# Fitting a helical minibinder to a charged cupin surface

How can a binder grip a surface where greasy side chains lie among charged ones? This site, on a cupin type-2 domain-containing protein from Prochlorococcus, is built mostly of strands, with aromatic and aliphatic groups set among lysines, arginines and glutamates. A partner has to cover the nonpolar patches without leaving nearby charges poorly matched.

Target sequence: MKLKKFVPFCFLFIGTLALPQPSLAEEKIEVIPIIQSSKGLSGKNFNYLEGKPELRLLKVKIPVGLKTPIHTHPSPMLIHVTRGRLKHVRGEEINFFRAGDAFIESNNGGPHYVKNVGKKPAILHVGVVSVVGMPTAINK

Starting binder, 92 residues: HLTPEEKKLIKAMGQLRNQLKFMQFDKDDIVSIRGQLKALGGGGDPAERAELERQLAITQREAADLQKEIEAHLKRHPTPEVKNIYAAFLAQ

Computed backbone of the complex, before any changes:
């Protein structure tokens, strides 16, 4: 049996003992990558399209138990899950995501779908790096 | 420099770790929902009970489906490295 060392150092009513303190570390602007990759979830590189550029930011709501059609994307996309739990299915490749998770869909990743496998409506924010006239998704 | 076999193994290990993480979430949710049902008791709000029972059924079904997917993944990748990940999860 391994003994867990738990050392609760709960202080302390000693609010009046002032030690000379350096000023506390100043709060700083943090830049924390949520996702950063040249590859999509499939493991394939993606390409930016040629044409008149058009960025899209979409909010996708998926009710409990519902799934998207099987589809592909002609443009690379960033997906950030802000609520819920998702199952992502591409053939035999199955991956799960929850609130706070992100993934990339490459424009050559192949047909897939997502399903809300949580107990609450799912919310995704989707950034699409596209061109004018190109649809966000192509249903199979 | 990884061989194609090593890349496939690393990918299969990562997929299993992802699946087991979410199995643990389902297990924790089931415990939590059952605790809320117990705290509500027989005299609690019927609408709240019905909602909790709905959530429990959804979570139990998704956990059962995920268990089948984990078993299928283990059959597709019958290597010691993948089996050891599953064994460690079961031993927690």
């Amino acid at each position: 049996m391994k003994l867990k060392k738990f050392v609760p150092f709960c202080f302390l009513f000693i609010g009046t003992l002032a030690l000379p303190q350096p000023s506390l570390a100043e709060e700083k602007i943090e830049v924390i990558p949520i996702i950063q990759s040249s590859k999509g979830l499939s493991g394939k590189n993606f390409n930016y399209l040629e044409g008149k550029p058009e960025l899209r930011l979409l909010k996708v709501k998926i009710p409990v138990g519902l799934k998207t059609p099987i589809h592909t994307h002609p443009s690379p996309m960033l997906i950030h899950v802000t609520r819920g739990r998702l199952k992502h299915v591409r053939g035999e490749e199955i991956n799960f995501f929850r609130a706070g998770d992100a993934f990339i869909e490459s424009n050559n990743g192949g047909p897939h779908y997502v399903k809300n496998v949580g107990k609450k409506p799912a919310i995704l924010h989707v950034g699409v790096v596209s061109v004018v006239g190109m649809p966000t998704a192509i249903n199979k | 420099h990884l061989t194609p076999e090593e890349k496939k193994l690393i990918k299969a290990m990562g997929q299993l770790r992802n699946q087991l993480k979410f199995m643990q979430f389902d297990k924790d949710d089931i415990v939590s929902i059952r605790g809320q049902l117990k705290a509500l008791g027989g005299g609690g709000d019927p609408a709240e009970r019905a909602e909790l029972e709905r959530q429990l059924a959804i979570t139990q079904r998704e956990a059962a489906d995920l268990q089948k997917e984990i078993e299928a993944h283990l059959k597709r990748h019958p290597t010691p490295e993948v089996k050891n990940i599953y064994a460690a999860f079961l031993a927690q």

Every structure and outcome here is computed, and nothing has been measured. The binder meets the target with helix 1 and helix 2. Each step mutates the incumbent, the best binder so far, and is compared with it.

## Step 1: Q19M

Problem: Binder Q19, in helix 1, rests against target F96. What does Q19M do?

Solution: The prediction is essentially unchanged, and the starting design remains the incumbent. M19 lies against the same ring, apparently offering nothing extra in this setting.

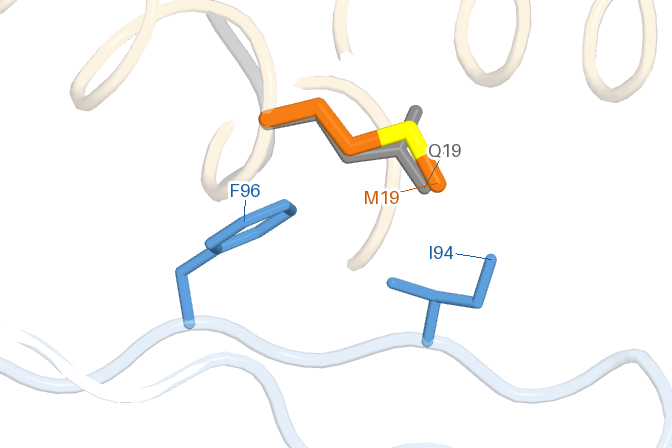
Q19M beside target I94 and F96, with the old side chain gray, the new one orange and target residues blue. Each close-up shows one of several predicted models, with close polar atoms joined by dashes; the text follows the consensus of the predictions, so the two can differ.

## Step 2: F22M

Problem: Binder F22, in helix 1, contacts target R85, F96, F97 and R98. How does F22M compare?

Solution: It scores far below the incumbent and is dropped. The variant cannot be placed on the target with confidence, so its contacts are unknown. A flexible methionine probably cannot replace the broad, rigid face of the ring.

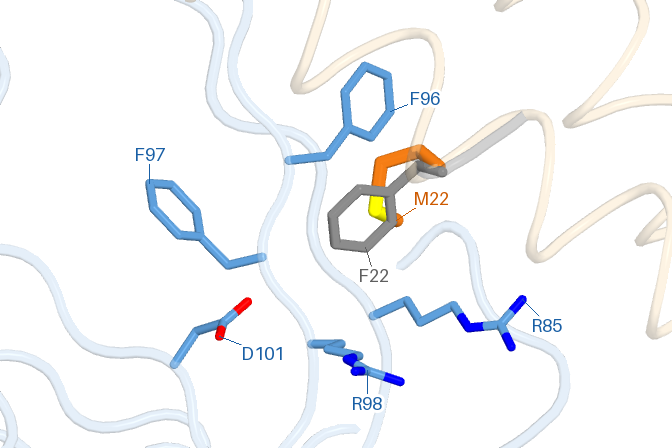
F22M laid onto the earlier design's pose, with target R85, F96, F97, R98 and D101.

## Step 3: F25L/D26N

Problem: In helix 1, binder F25 leans on target R98, and binder D26 forms a salt bridge with target R85. What follows from F25L/D26N?

Solution: The pair brings a large predicted gain and is carried forward. L25 touches both arginines, N26 hydrogen-bonds to R85, and binder I58 now meets target V64. The smaller leucine may let the helices settle more closely, but neither mutation can be credited separately.

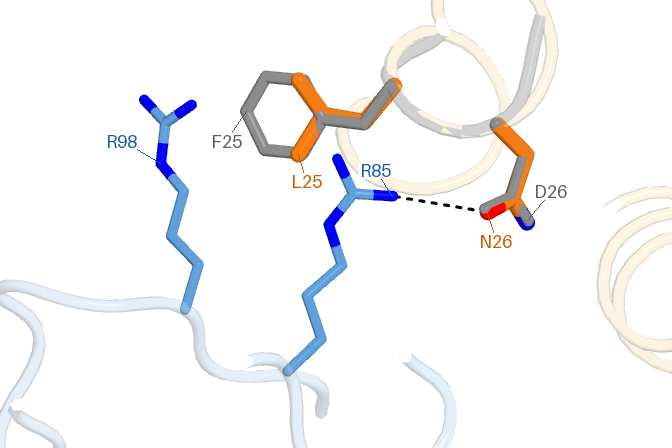
F25L/D26N with target R85 and R98.

## Step 4: E62L

Problem: Binder E62, in helix 2, makes a salt bridge with target K115 and touches target V117. What is the effect of E62L?

Solution: It is predicted to weaken binding greatly and is discarded. L62 contacts target V117 and G118 but cannot pair with the lysine. Hydrogen bonds also vanish from binder K11, Q19 and N26, to the target's S42 backbone, I94 backbone and R85 respectively. The salt bridge may help position the whole binder.

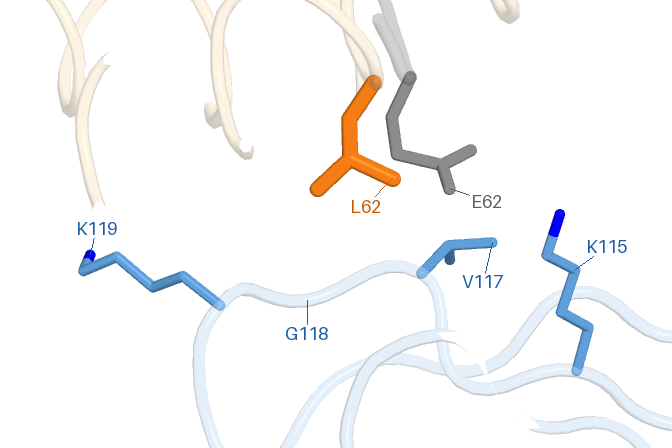
E62L with target K115, V117, G118 and K119.

## Step 5: Q55E/E69P

Problem: In helix 2, binder Q55 lies against target K119, while binder E69 pairs with target K87 and touches target I94. How does Q55E/E69P fare?

Solution: The result is a predicted loss, so the incumbent stays. E55 keeps its contact and adds a salt bridge to target K120. P69 still touches I94, but the K87 bridge goes, as does binder K11's packing against target E93. Proline's lack of charge and tendency to distort helices are plausible causes, though its effect is not isolated.

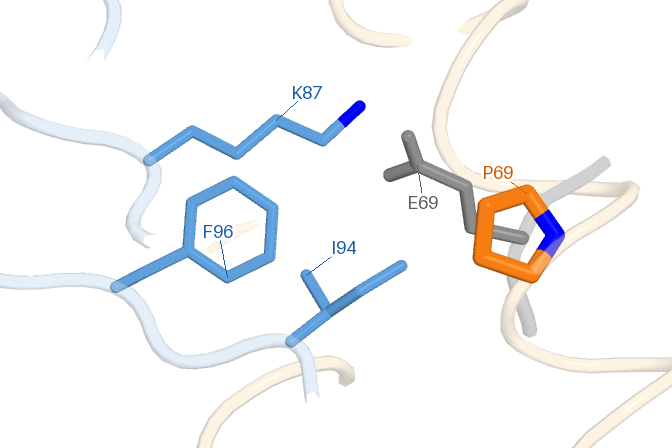
E69P with target K87, I94 and F96.

## Step 6: Q19M

Problem: In the incumbent, which carries F25L/D26N, binder Q19 touches target F96 and hydrogen-bonds to the backbone of target I94. What does Q19M do here?

Solution: This time it is expected to help, and it is kept. M19 gives up the hydrogen bond and packs against both I94 and F96. The earlier mutations may have brought this nonpolar patch within better reach, a reminder that a substitution's value depends on its background.

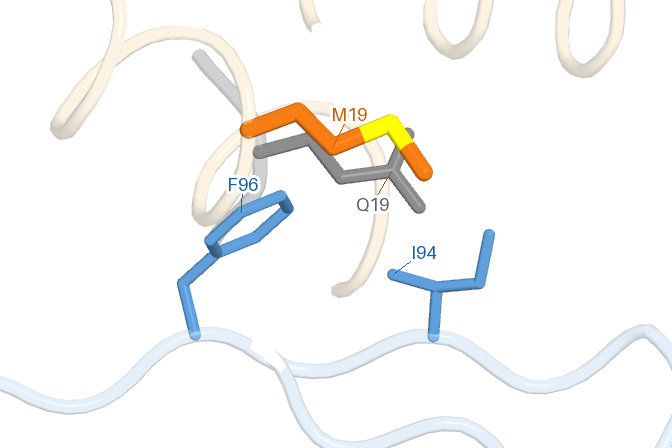
Q19M with target I94 and F96.

## Step 7: L66M

Problem: Binder L66 reaches target F96 from helix 2. Does L66M matter?

Solution: The variant scores level with the incumbent and is not adopted. M66 covers the same ring, suggesting that either nonpolar side chain serves.

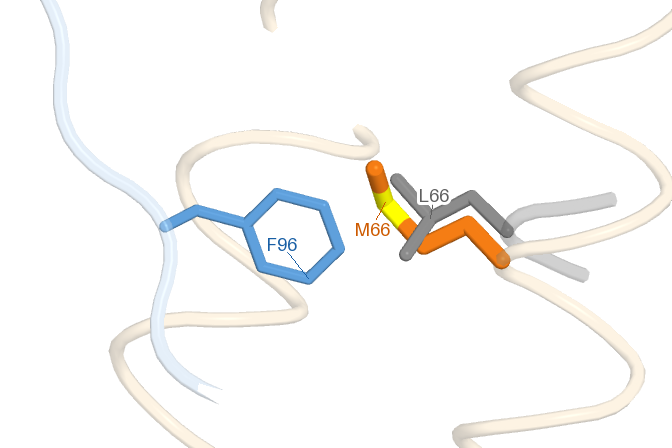
L66M with target F96.

## Step 8: R76K

Problem: Binder R76, in helix 2, forms a salt bridge with E92 in a target loop. What comes of R76K?

Solution: No real difference is predicted, and arginine stays. K76 preserves the bridge, as its positive charge allows. Binder M19 loses contact with target I94 at no evident cost.

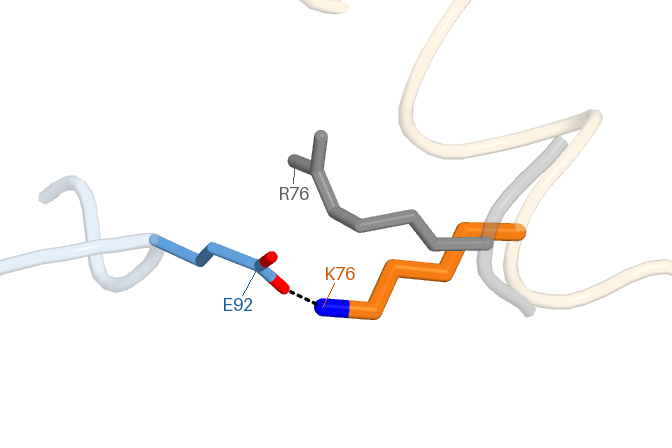
R76K with target E92.

## Step 9: L25T

Problem: Binder L25 now packs against target R85. How does L25T change the picture?

Solution: A large predicted loss rules it out. T25 hydrogen-bonds to target R98, but the packing on R85 disappears, along with binder N26's hydrogen bond to that arginine. Threonine is probably too short to support R85, and its branching near the backbone suits a helix poorly.

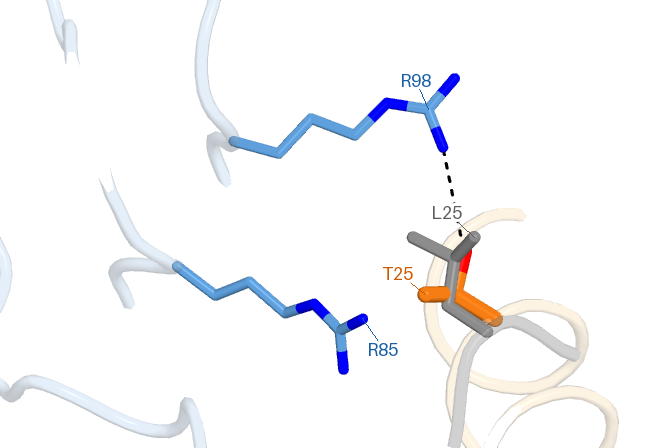
L25T with target R85 and R98.

## Step 10: I33V/E62D

Problem: Binder I33, in helix 1, only grazes target K119, while binder E62 bridges to target K115 and touches V117. What happens when I33V/E62D shortens both?

Solution: The variant scores far below the incumbent and is set aside. V33 still brushes K119, and D62 keeps the V117 contact but loses the salt bridge. That makes position 62 the likelier cause, although this pair alone cannot establish it.

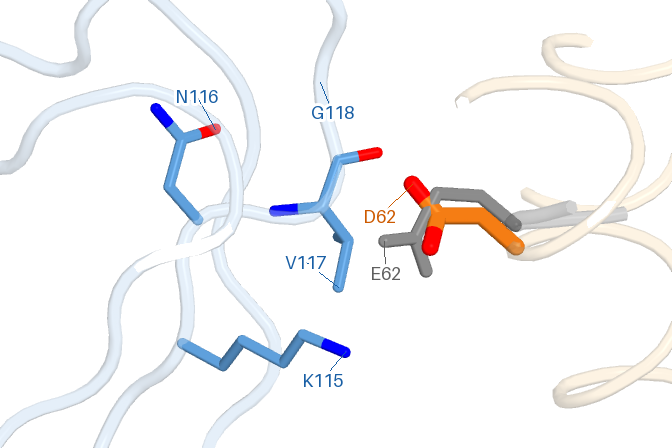
E62D with target K115, N116, V117 and G118.

## Step 11: R76Q

Problem: Binder R76 pairs with target E92. What is the consequence of removing its charge with R76Q?

Solution: The prediction hardly moves, and the incumbent stands. Q76 makes only glancing contact with E92, while binder K21 gains packing against target R98. The salt bridge seems dispensable, perhaps because water competes well for these charges.

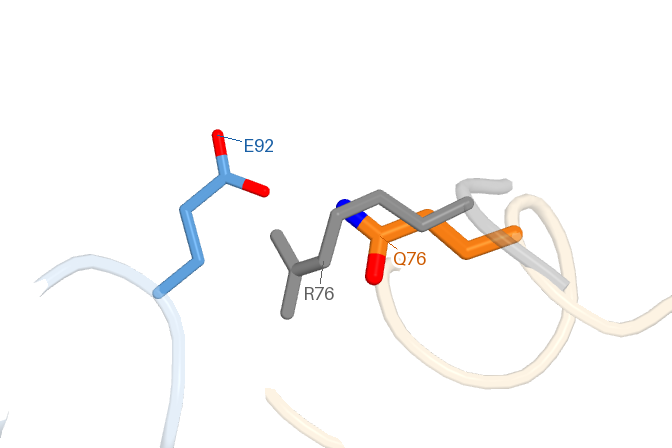
R76Q with target E92.

## Step 12: E69D

Problem: Binder E69 lies against target K87 and I94 and forms a salt bridge with the lysine. How does the shorter acid of E69D compare?

Solution: It is predicted to strengthen binding and joins the incumbent. D69 keeps the bridge and the I94 contact, though it no longer packs along K87. The contacts do not explain the gain, but a less flexible side chain may pay less to hold its charge in place.

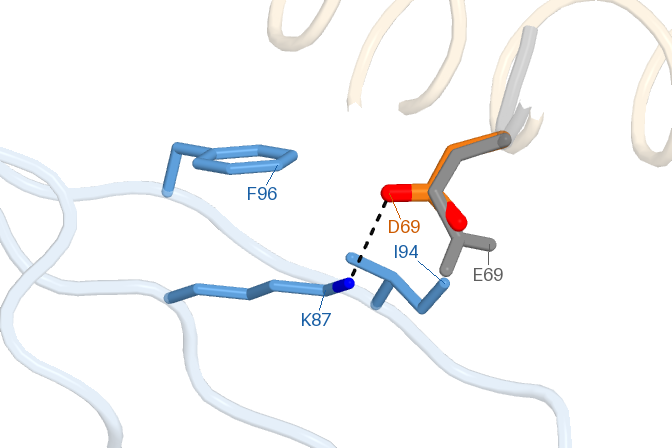
E69D with target K87, I94 and F96.

## Step 13: D69R

Problem: Binder D69 pairs with target K87 and touches target I94. What does D69R do?

Solution: It is expected to hurt badly, so aspartate stays. R69 packs against both residues but puts a positive charge beside K87. Binder D65 picks up a salt bridge to that lysine, apparently too little to offset the repulsion.

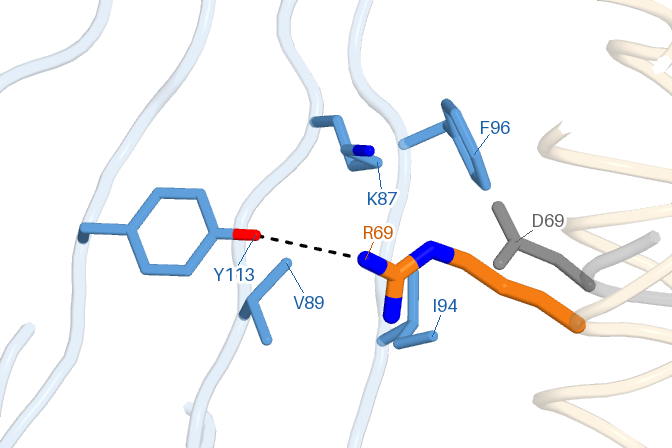
D69R with target K87, V89, I94, F96 and Y113.

## Step 14: N18D/Q55R

Problem: Binder N18, in helix 1, touches target F96 and hydrogen-bonds to its backbone, while binder Q55 rests on target K119. What is the outcome of N18D/Q55R?

Solution: The predicted loss is large, and the pair is dropped. Neither new residue holds a lasting contact with the target, although binder D65 forms a salt bridge with target K115. Aspartate lacks asparagine's hydrogen-bond donor, and arginine may be repelled by target K119 and K120. Either mutation, or both, could be responsible.

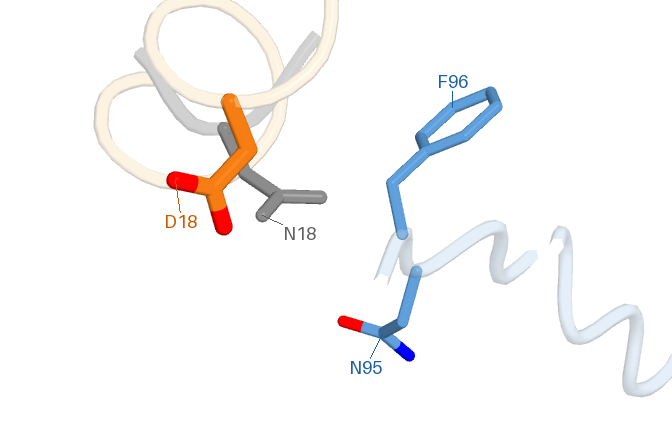
N18D with target N95 and F96.

## Step 15: E62K

Problem: Binder E62 sits against target V117 and pairs with target K115. How does the charge reversal E62K fare?

Solution: It scores far below the incumbent and is not kept. No reliable bound arrangement emerges, so contacts cannot be assigned. Replacing attraction to K115 with repulsion is the likely reason.

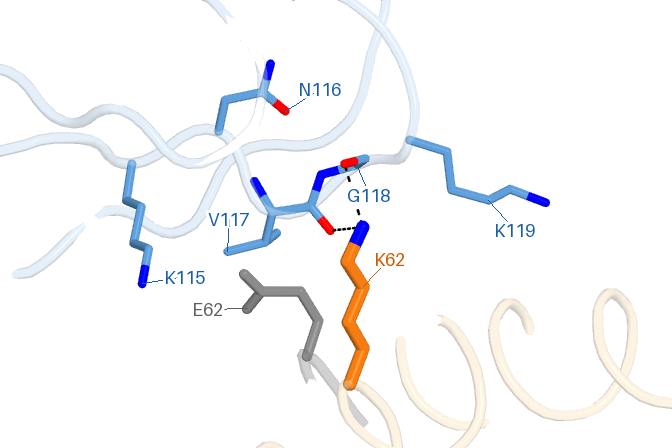
E62K with target K115, N116, V117, G118 and K119.

## Step 16: E62D

Problem: Binder E62 still contacts target K115 and V117. What does E62D do on its own?

Solution: It is predicted to weaken binding, and glutamate stays. D62 touches V117 but forms no bridge to K115, so reach seems to matter as well as charge. The loss is milder than in step 10, but the incumbent has since gained E69D, so the difference cannot simply be assigned to I33V.

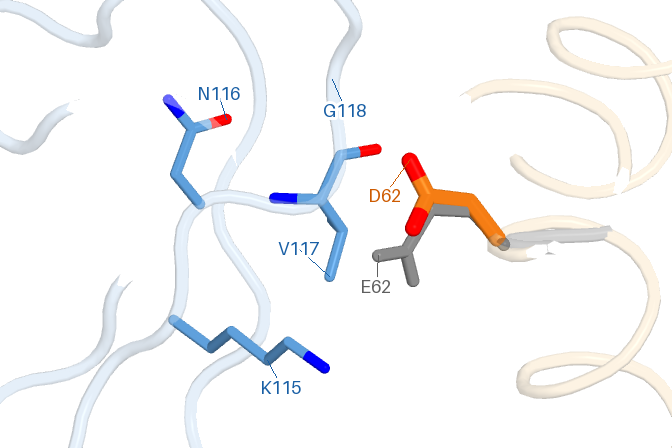
E62D with target K115, N116, V117 and G118.

## Step 17: F22W

Problem: Binder F22 nestles among target R85, F96, F97 and R98. What does the larger ring of F22W bring?

Solution: It brings a large predicted loss and is discarded. W22 touches the same residues, but binder N18 loses its packing and backbone hydrogen bond with target F96, and binder L25 leaves target R85. Binder Q15 now meets target E93, and binder R54 hydrogen-bonds to the backbone of target K119. The extra bulk probably shifts the helix away from its better contacts.

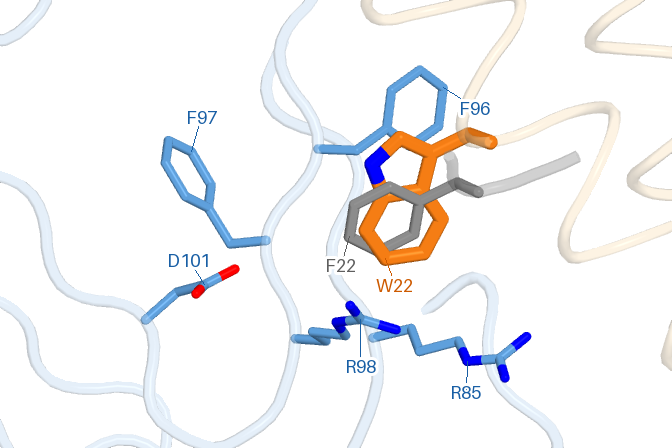
F22W with target R85, F96, F97, R98 and D101.

## The best design

The best design is the incumbent from step 12, carrying Q19M/F25L/D26N/E69D. It scores far above the start, and its interface is predicted with confidence.

Final binder: HLTPEEKKLIKAMGQLRNMLKFMQLNKDDIVSIRGQLKALGGGGDPAERAELERQLAITQREAADLQKDIEAHLKRHPTPEVKNIYAAFLAQ

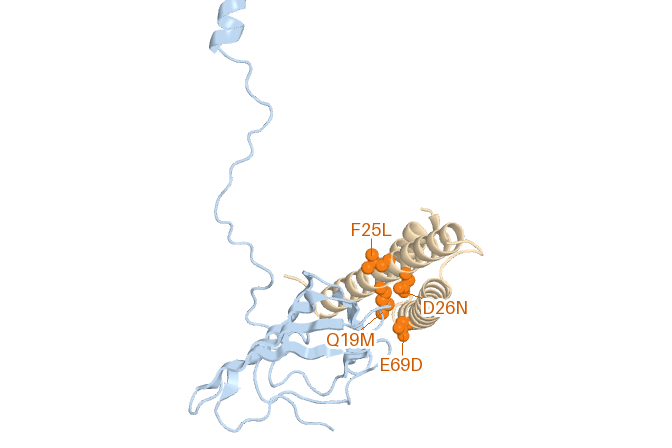
The final complex, with the target pale blue, the binder pale orange and side chains that differ from the start as orange spheres.

## What this target wants

In helix 1, the predictions favor phenylalanine at binder position 22, fitted among target R85, F96, F97 and R98. Beside it, binder L25 and N26 engage target R85, while binder N18 holds the backbone of target F96. Nonpolar side chains suit the target's I94 and F96 patch: methionine at binder position 19 once L25 and N26 are present, and leucine or methionine at 66.

In helix 2, they favor acids of the appropriate length opposite the target's lysines: glutamate at binder position 62 for K115, and aspartate at 69 for K87. Binder position 76 is permissive, accepting arginine, lysine or glutamine.

The predictions argue against methionine or tryptophan at binder position 22, threonine at 25, a shorter or nonpolar residue at 62, and positive charge at 62 or 69. Proline at 69, aspartate at 18 and arginine at 55 are also suspect, though each appears only alongside another mutation.